Substitutions in a minibinder against bacterial 3-dehydroquinate dehydratase

Target, bacterial 3-dehydroquinate dehydratase: MGKILLINGANLNRIGKRDPSLYGGKGLDYIVEKVKEYAAGYGIEVDAFQSNHEGEIVDKIQEAEDVYDGIIINPGPFTQYSHAIRVTLGTAGIPTVEVHLVNILKTGEPTVPGKSCTGVVCGFGVNCYLLGVDAIRHEMNQ

Starting binder and first baseline: GVEELLKMADKVTNSPIYYKFIRSVVRYLREYQDEEGFDEAFDEIIEKLEELVEEFEEEGNPLAEQALDVVEALKNEFR

Folding the sequences together gives this model.
């Protein structure tokens, strides 16, 4: 019986509100529910956490090792600059997968936190999160 | 300082330079957030970043959305 922490960083609470024509006007709650439904099919629980504050994300990651078997994280704009999240992910002691809705390579966006993750999945929209569950499942069976 | 960051912003012409500039901005803000005059410096930096976002939008530059996201994140963190 596995447990995953799903983290969404800054501005991701506004998914679907900036442009309602994207993702059918559906927001972060929809993504979280799709991830929970998908993971439940494998007997995996998912706790979701979103913050616009770097320090809160760091704190959440620090507590995760004793509670969770893996982390899925979309860092939002912290992708571009957060060494605090990068270092903390590197000390998490459990598998971590960074996800992005869009293919960040198209703009050359560096991922600072991703350098400490087990892997990165980008470009498949909401399905990146589901692929993140698959990736954590793989690591849990190692 | 602030003056050097503002000069850097004028030289942002491509993605690698943009991302280097953003990292310099964040480093500055973290180092000096408790210093006298920080609020004024922060406002100047944000105004410059917002100008950069507008330039990216006018050019059809795909960095525009990412830059706006950073502006919003910095306002949430340091304001």
């Amino acid at each position: 019986m596995g447990k995953i922490l799903l983290i969404n960083g800054a501005n991701l609470n506004r998914i679907g509100k900036r442009d309602p024509s994207l993702y059918g006007g559906k927001g972060l709650d929809y993504i979280v529910e799709k991830v929970k439904e998908y993971a439940a099919g494998y007997g995996i629980e998912v706790d979701a956490f979103q913050s616009n504050h770097e320090g809160e994300i760091v704190d959440k990651i620090q507590e995760a090792e004793d509670v969770y078997d893996g982390i899925i994280i979309n860092p939002g704009p912290f992708t571009q600059y957060s060494h605090a999240i990068r270092v903390t992910l590197g000390t998490a002691g459990i598998p971590t997968v960074e996800v992005h809705l869009v293919n960040i390579l198209k703009t050359g966006e560096p991922t600072v936190p991703g350098k400490s993750c087990t892997g990165v999945v980008c470009g498949f929209g909401v399905n990146c999160y589901l692929l993140g569950v698959d990736a954590i499942r793989h690591e849990m069976n190692q | 300082g602030v003056e050097e960051l503002l000069k850097m912003a004028d030289k942002v012409t491509n993605s690698p330079i943009y991302y280097k500039f953003i990292r310099s901005v964040v480093r500055y803000l973290r180092e000096y957030q408790d210093e006298e005059g920080f609020d004024e410096a922060f406002d100047e930096i944000i105004e410059k970043l917002e100008e950069l976002v507008e330039e990216f939008e006018e050019e059809g530059n795909p960095l525009a959305e990412q830059a706006l996201d950073v502006v919003e994140a910095l306002k949430n963190e340091f304001r």

All structures and binding changes here are computed predictions, not measurements.

For the variant with Y18N, E72Q and L74I, how does binding change? Predicted binding deteriorates sharply. In the baseline, binder Y18 hydrogen-bonds to target Q80, binder E72 forms salt bridges with target R14 and R18, and binder L74 grazes target Y81. Neutral glutamine cannot keep those bridges, but the variant has no reliable bound structure and no one substitution can be blamed.

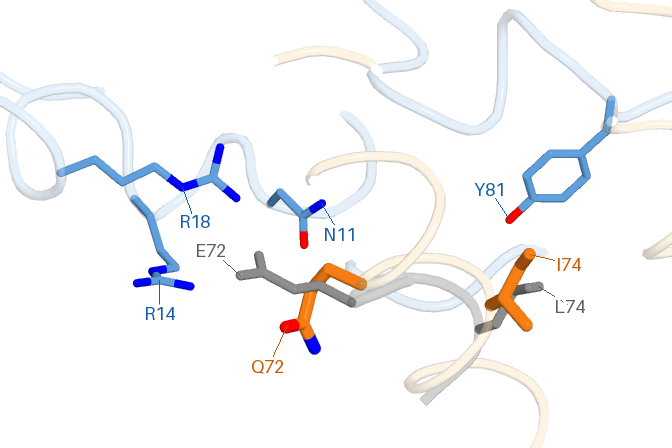
E72Q and L74I overlaid on the baseline near target N11, R14, R18 and Y81, with old side chains gray, new ones orange and target residues blue. Here and below, any dashes link polar atoms that lie close in one sampled model; the description keeps to bonds found in a majority of the models.

Which direction does binding move with Y18V, L63H and E77T? Far downward in the prediction, with no dependable placement on the target. Valine cannot reproduce binder Y18's hydrogen bond to target Q80, and threonine may be too short for binder E77's bond to the backbone of target E54. Binder L63 only brushes target T107 in the baseline.

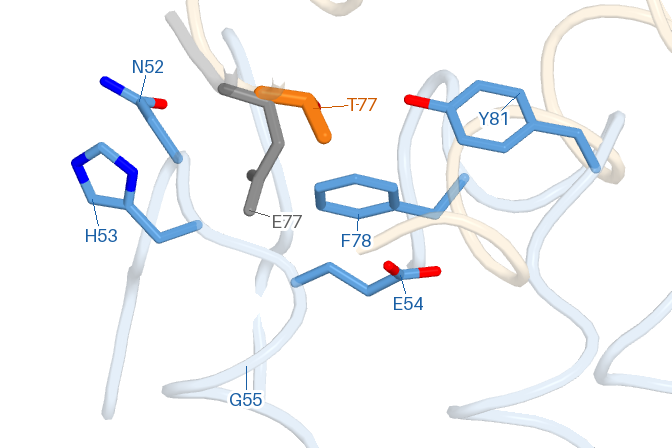
E77T overlaid on the baseline near target H53, E54 and Y81.

I need a binder at least as good as the baseline. Does D69H clear that bar? No, it is predicted to fall far short, and its placement is uncertain. Binder D69, in helix 4, forms a salt bridge with target R18, rests against target P77 and hydrogen-bonds through its backbone to target N11. Losing the negative charge beside arginine is a likely cause.

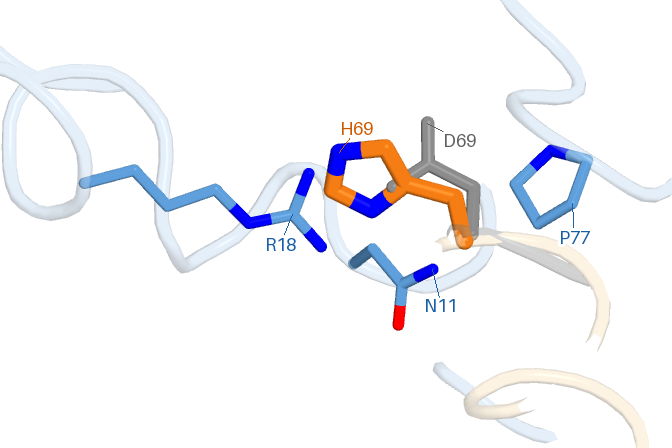
D69H overlaid on the baseline near target N11, R18 and P77.

What happens to binding with Y18F, Q66R and N76E? It is expected to deteriorate greatly, and no clear binding mode emerges. Phenylalanine lacks the hydroxyl that binder Y18 offers target Q80. Binder Q66 hydrogen-bonds to target T107 and E109, and binder N76 lies against target N52; longer, charged replacements may fit either site poorly.

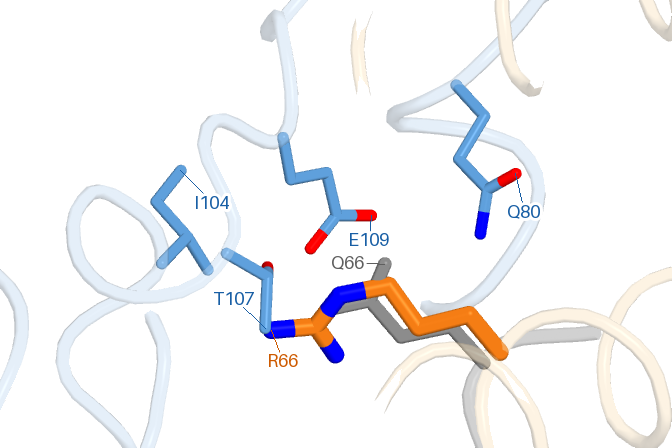
Q66R overlaid on the baseline near target Q80, T107 and E109.

Which way does R23D move binding? Steeply downward, as modelled, leaving no trustworthy complex. Binder R23, in helix 2, only skims target Q80, Y81 and P110, so its contacts do not explain the loss. A negative charge may be unwelcome in the vicinity of target E109, or aspartate may weaken the helix.

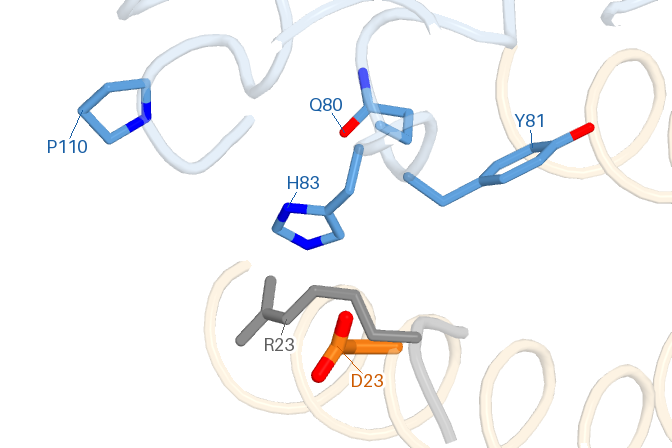
R23D with target Q80, Y81, H83 and P110.

Does the L63F variant at least match the baseline? No, its computed binding is much weaker. The ring, in helix 4, turns a glancing contact with target T107 into packing, and binder V70 gains contact with target Q80, while binder Q66 stops packing against target E109. These shifts do not readily explain so large a drop.

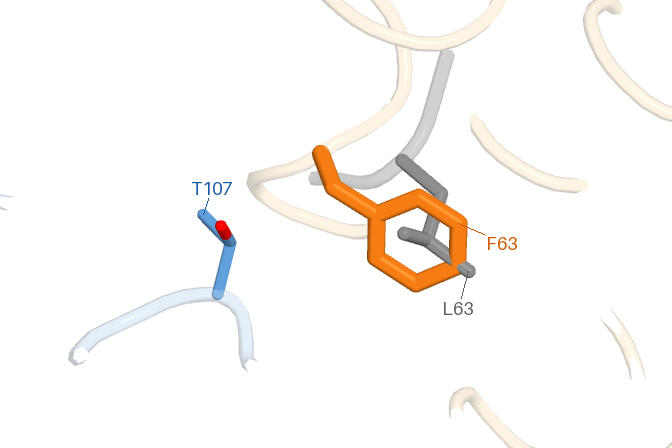
L63F with target T107.

For R23Q, L63M and E77D together, how does binding change? Predicted binding improves, and all three enter the baseline. Binder Q23 hydrogen-bonds to the backbone of target Q80 and binder M63 settles against target T107, both replacing faint contacts. Binder D77 keeps the bond to the backbone of target E54 and adds one to target H53, despite lying near E54's like charge.

Elsewhere, binder L74 now packs against target Y81, and binder Q66 trades a hydrogen bond with target E109 for one with Q80. A closer fit plausibly helps, though no single substitution can take the credit.

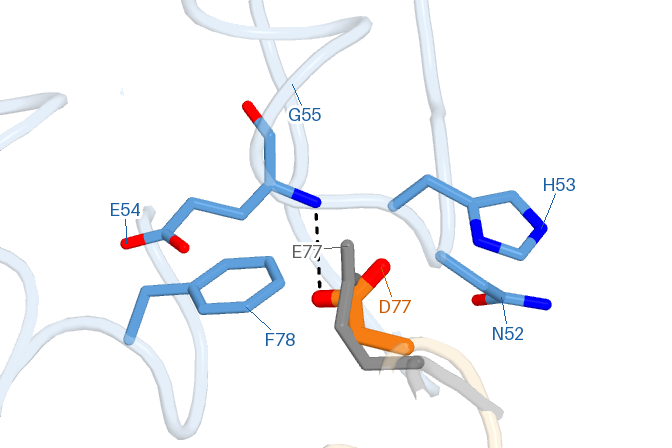
E77D with target N52, H53, E54 and F78.

Which direction does binding move with Q66S? Upward in the prediction, so S66 joins the baseline. Binder Q66, in helix 4, hydrogen-bonds to target Q80 and T107, whereas serine hardly reaches Q80. Binder V70, however, gains packing against target P77. The smaller side chain may let the helix seat better, outweighing the lost bonds.

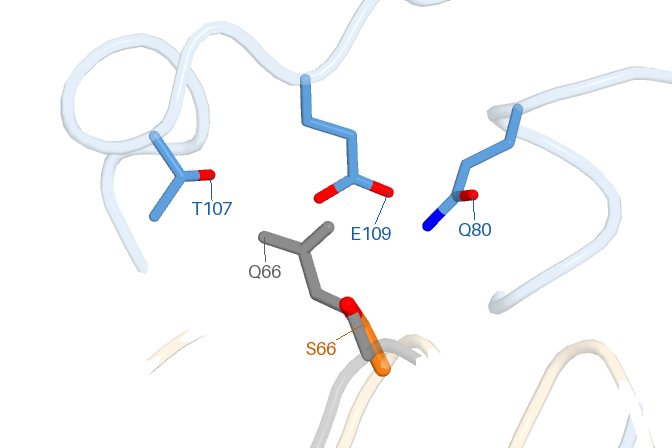
Q66S with target Q80, T107 and E109.

Is the A73V variant at least as good as this baseline? No, it is predicted to be far worse. Binder A73, in helix 4, sits against target P77, and valine also reaches target A10 and F78. Yet binder N76 loses hydrogen bonds to target N52 and H53, and binder D77 loses packing against H53. The extra bulk probably props this end of the helix away.

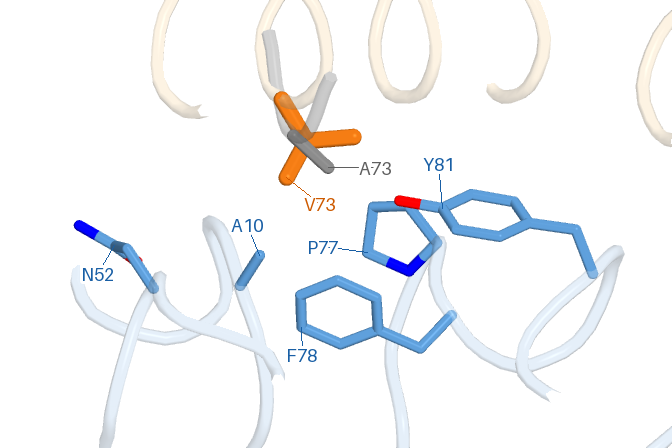
A73V with target A10, N52, P77 and F78.

How does binding respond to R30S, D69Q and A73V? Modelled binding deteriorates severely, without a reliable bound arrangement. The substitutions remove the charges behind two salt bridges, binder R30 to target E54 and binder D69 to target R18. They also repeat the valine beside target P77, which is already costly alone.

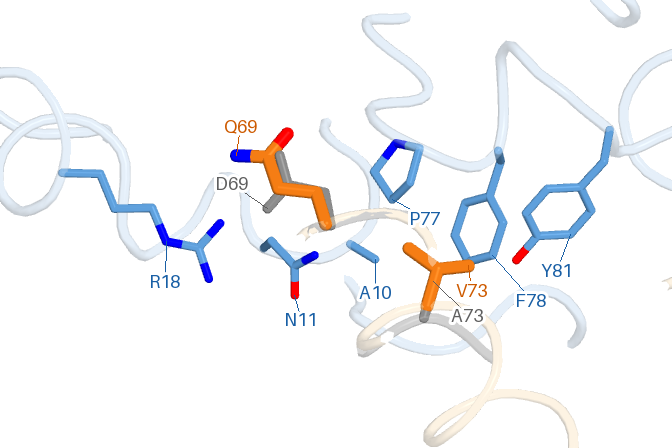
D69Q and A73V overlaid on the baseline near target N11, R18 and P77.

Which way does binding go with Q23M, D69Y and V70T? Far downward, by prediction. Binder M23 loses the bond to the backbone of target Q80. Binder Y69 still lies against target N11 and P77 but gives up the salt bridge to target R18. Binder T70 swaps valine's packing against target P77, Q80 and Y81 for a hydrogen bond to Q80. Binder Y19 and P62 also lose interactions with target T107, so the cost may be shared widely.

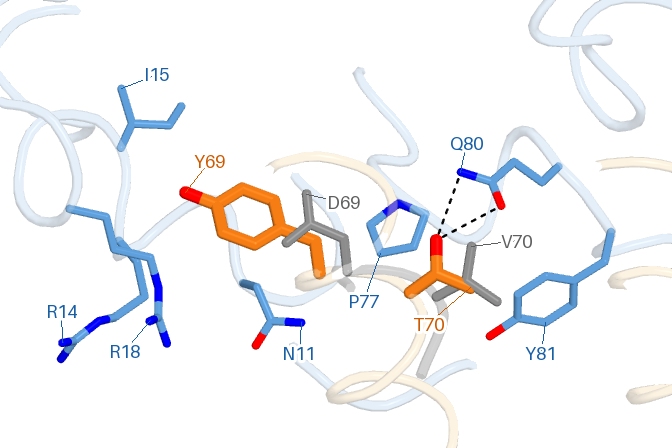
D69Y and V70T with target N11, R18, P77 and Q80.

Does the variant with Y18F, Q23R and L68A measure up to the baseline? No, its expected binding is far weaker. Binder R23 keeps the bond to the backbone of target Q80, packs against target Y81 and forms a salt bridge with target E109, while binder positions 18 and 68 lose only faint contacts. The cost may lie elsewhere: binder Y19 loses its hydrogen bond to target T107 and its packing against target P110, and binder P62 no longer packs against T107.

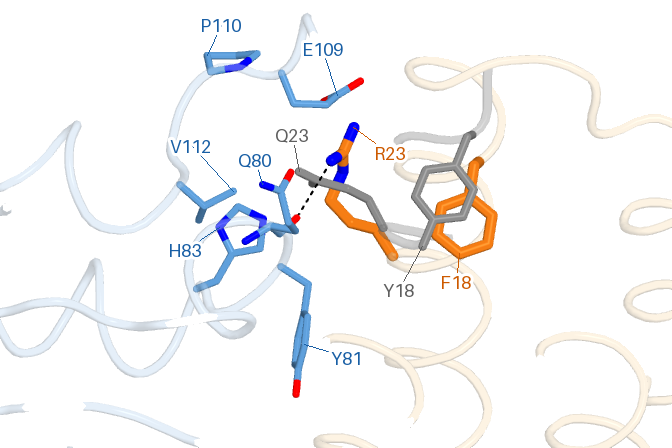
Q23R and Y18F with target Q80, Y81, E109 and P110.

For V26T, R30A and D77E, what is the change in binding? A large predicted deterioration, with no credible docked structure. Threonine adds polarity where binder V26 meets the ring of target Y81, alanine removes binder R30's salt bridge to target E54, and glutamate lengthens a side chain that hydrogen-bonds to target H53. Any of these could contribute.

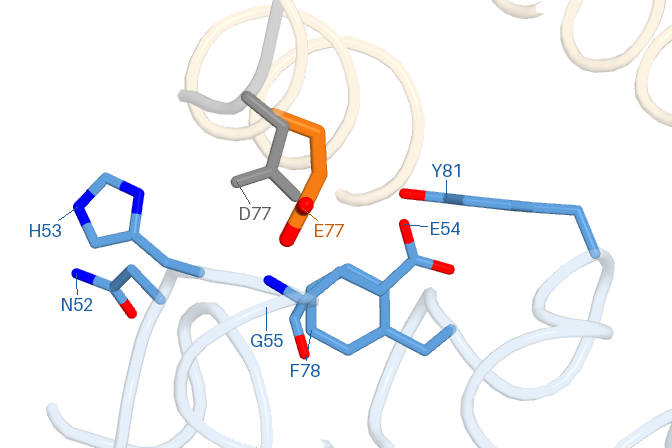
D77E overlaid on the baseline near target N52, H53 and E54.

In which direction does I22A take binding? Strongly downward, as computed. Binder I22, in helix 2, presses against target Y81, while alanine makes no lasting target contact. In helix 4, binder D69 and V70 lose packing against target N11 and P77 respectively, and binder N76 loses its bond to target N52. Isoleucine's nonpolar bulk may therefore help position both helices.

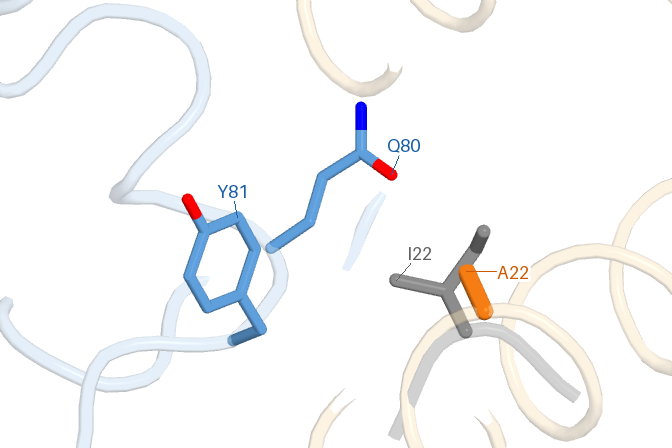
I22A with target Q80 and Y81.

With the baseline as the bar, do L68F, E72N and A73D clear it? No, the variant is predicted to miss it widely and cannot be placed with confidence. Binder L68 only grazes target R18, but binder E72 forms a salt bridge with it that asparagine cannot. Replacing binder A73 with aspartate would also put a charge against nonpolar target P77, probably a poor match.

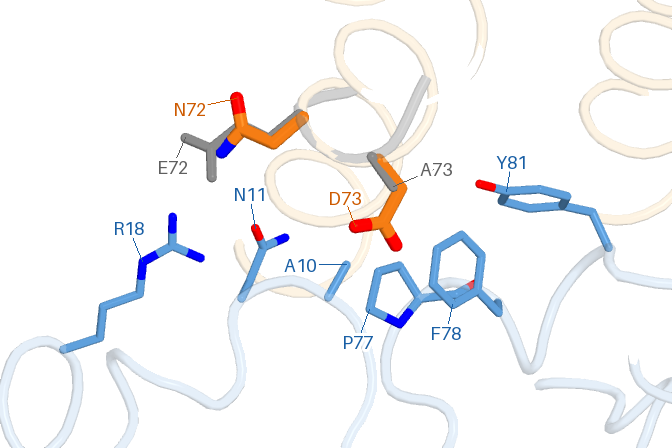
A73D and E72N overlaid on the baseline near target R18, P77 and F78.

What does D77Q do to binding? Predicted binding deteriorates. Glutamine, near the end of helix 4, removes the like charge beside target E54 and hydrogen-bonds to target E54 and Y81. It gives up aspartate's contacts with target H53 and its bond to the E54 backbone, while binder N76 now bonds to H53 by its side chain instead of its backbone. Aspartate's fit seems to outweigh the repulsion.

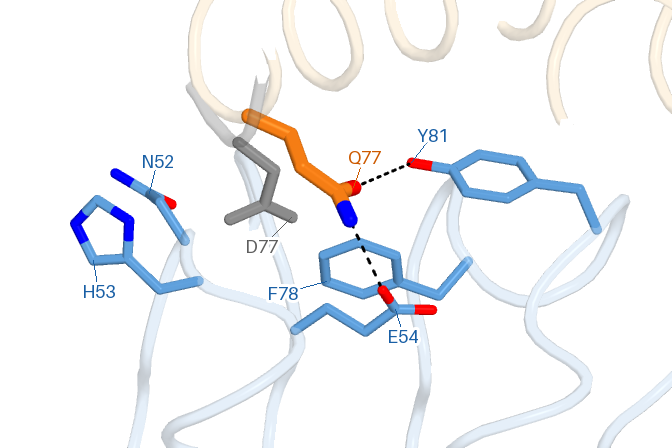
D77Q with target H53, E54 and Y81.

Which direction does binding move with Y18W, D69E and E72D? Downward in the prediction. Binder W18 turns a faint contact with target Q80 into a hydrogen bond, and both acids keep their salt bridges to target R18. However, binder S15 and M63 lose interactions with target T107, and binder Y19's bond shifts to the T107 backbone. That loosening may explain the decline, though its source is not isolated.

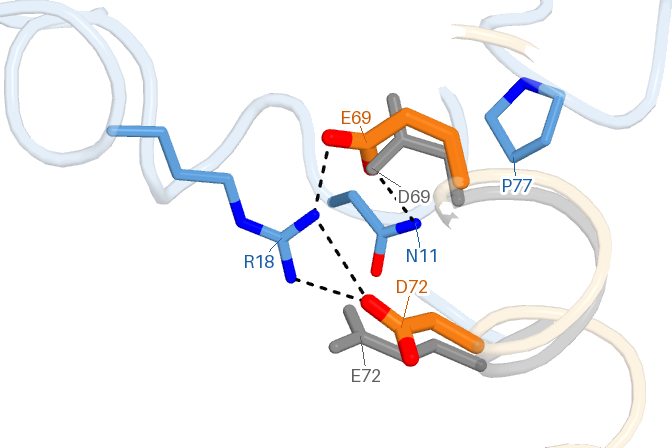
D69E and E72D with target N11, R18 and P77.

Which design is best overall? The one carrying R23Q, L63M, Q66S and E77D, which has a confidently modelled interface and is predicted to bind far better than the start.

Its sequence: GVEELLKMADKVTNSPIYYKFIQSVVRYLREYQDEEGFDEAFDEIIEKLEELVEEFEEEGNPMAESALDVVEALKNDFR

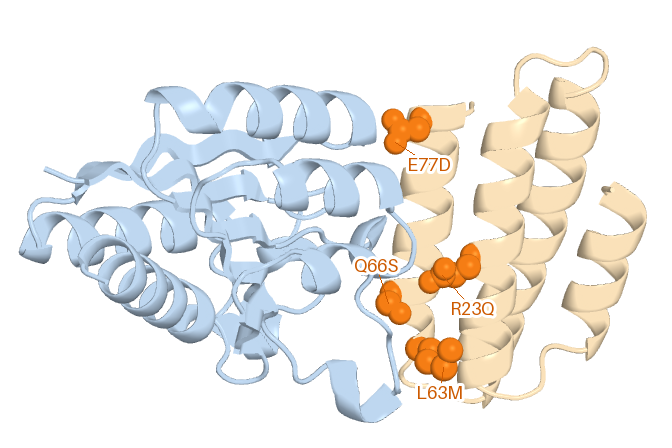
The final complex, with the target pale blue, the binder pale orange and the side chains of R23Q, L63M, Q66S and E77D as orange spheres.

What does this target want from a binder? On binder helix 2, the predictions favor Y19 lying across target G108 to P110 and hydrogen-bonding to T107, nonpolar I22 and V26 against target Y81, neutral polar Q23 at the backbone of target Q80, and positive R30 opposite target E54. On binder helix 4, they favor flexible M63 against target T107, acidic D69 and E72 facing target R18, nonpolar V70 and L74 against target Y81, small side chains at 66 and 73, and short polar N76 and D77 along target N52 to E54.

Single substitutions most directly support the choices at binder positions 22, 66, 69, 73 and 77; the others rest largely on contacts and combined changes. The predictions argue against alanine at 22, aspartate at 23, phenylalanine at 63, losing the acid at 69, added bulk at 73 and glutamine at 77. They also give little reason to chase new contacts at the expense of those around target T107 and H53.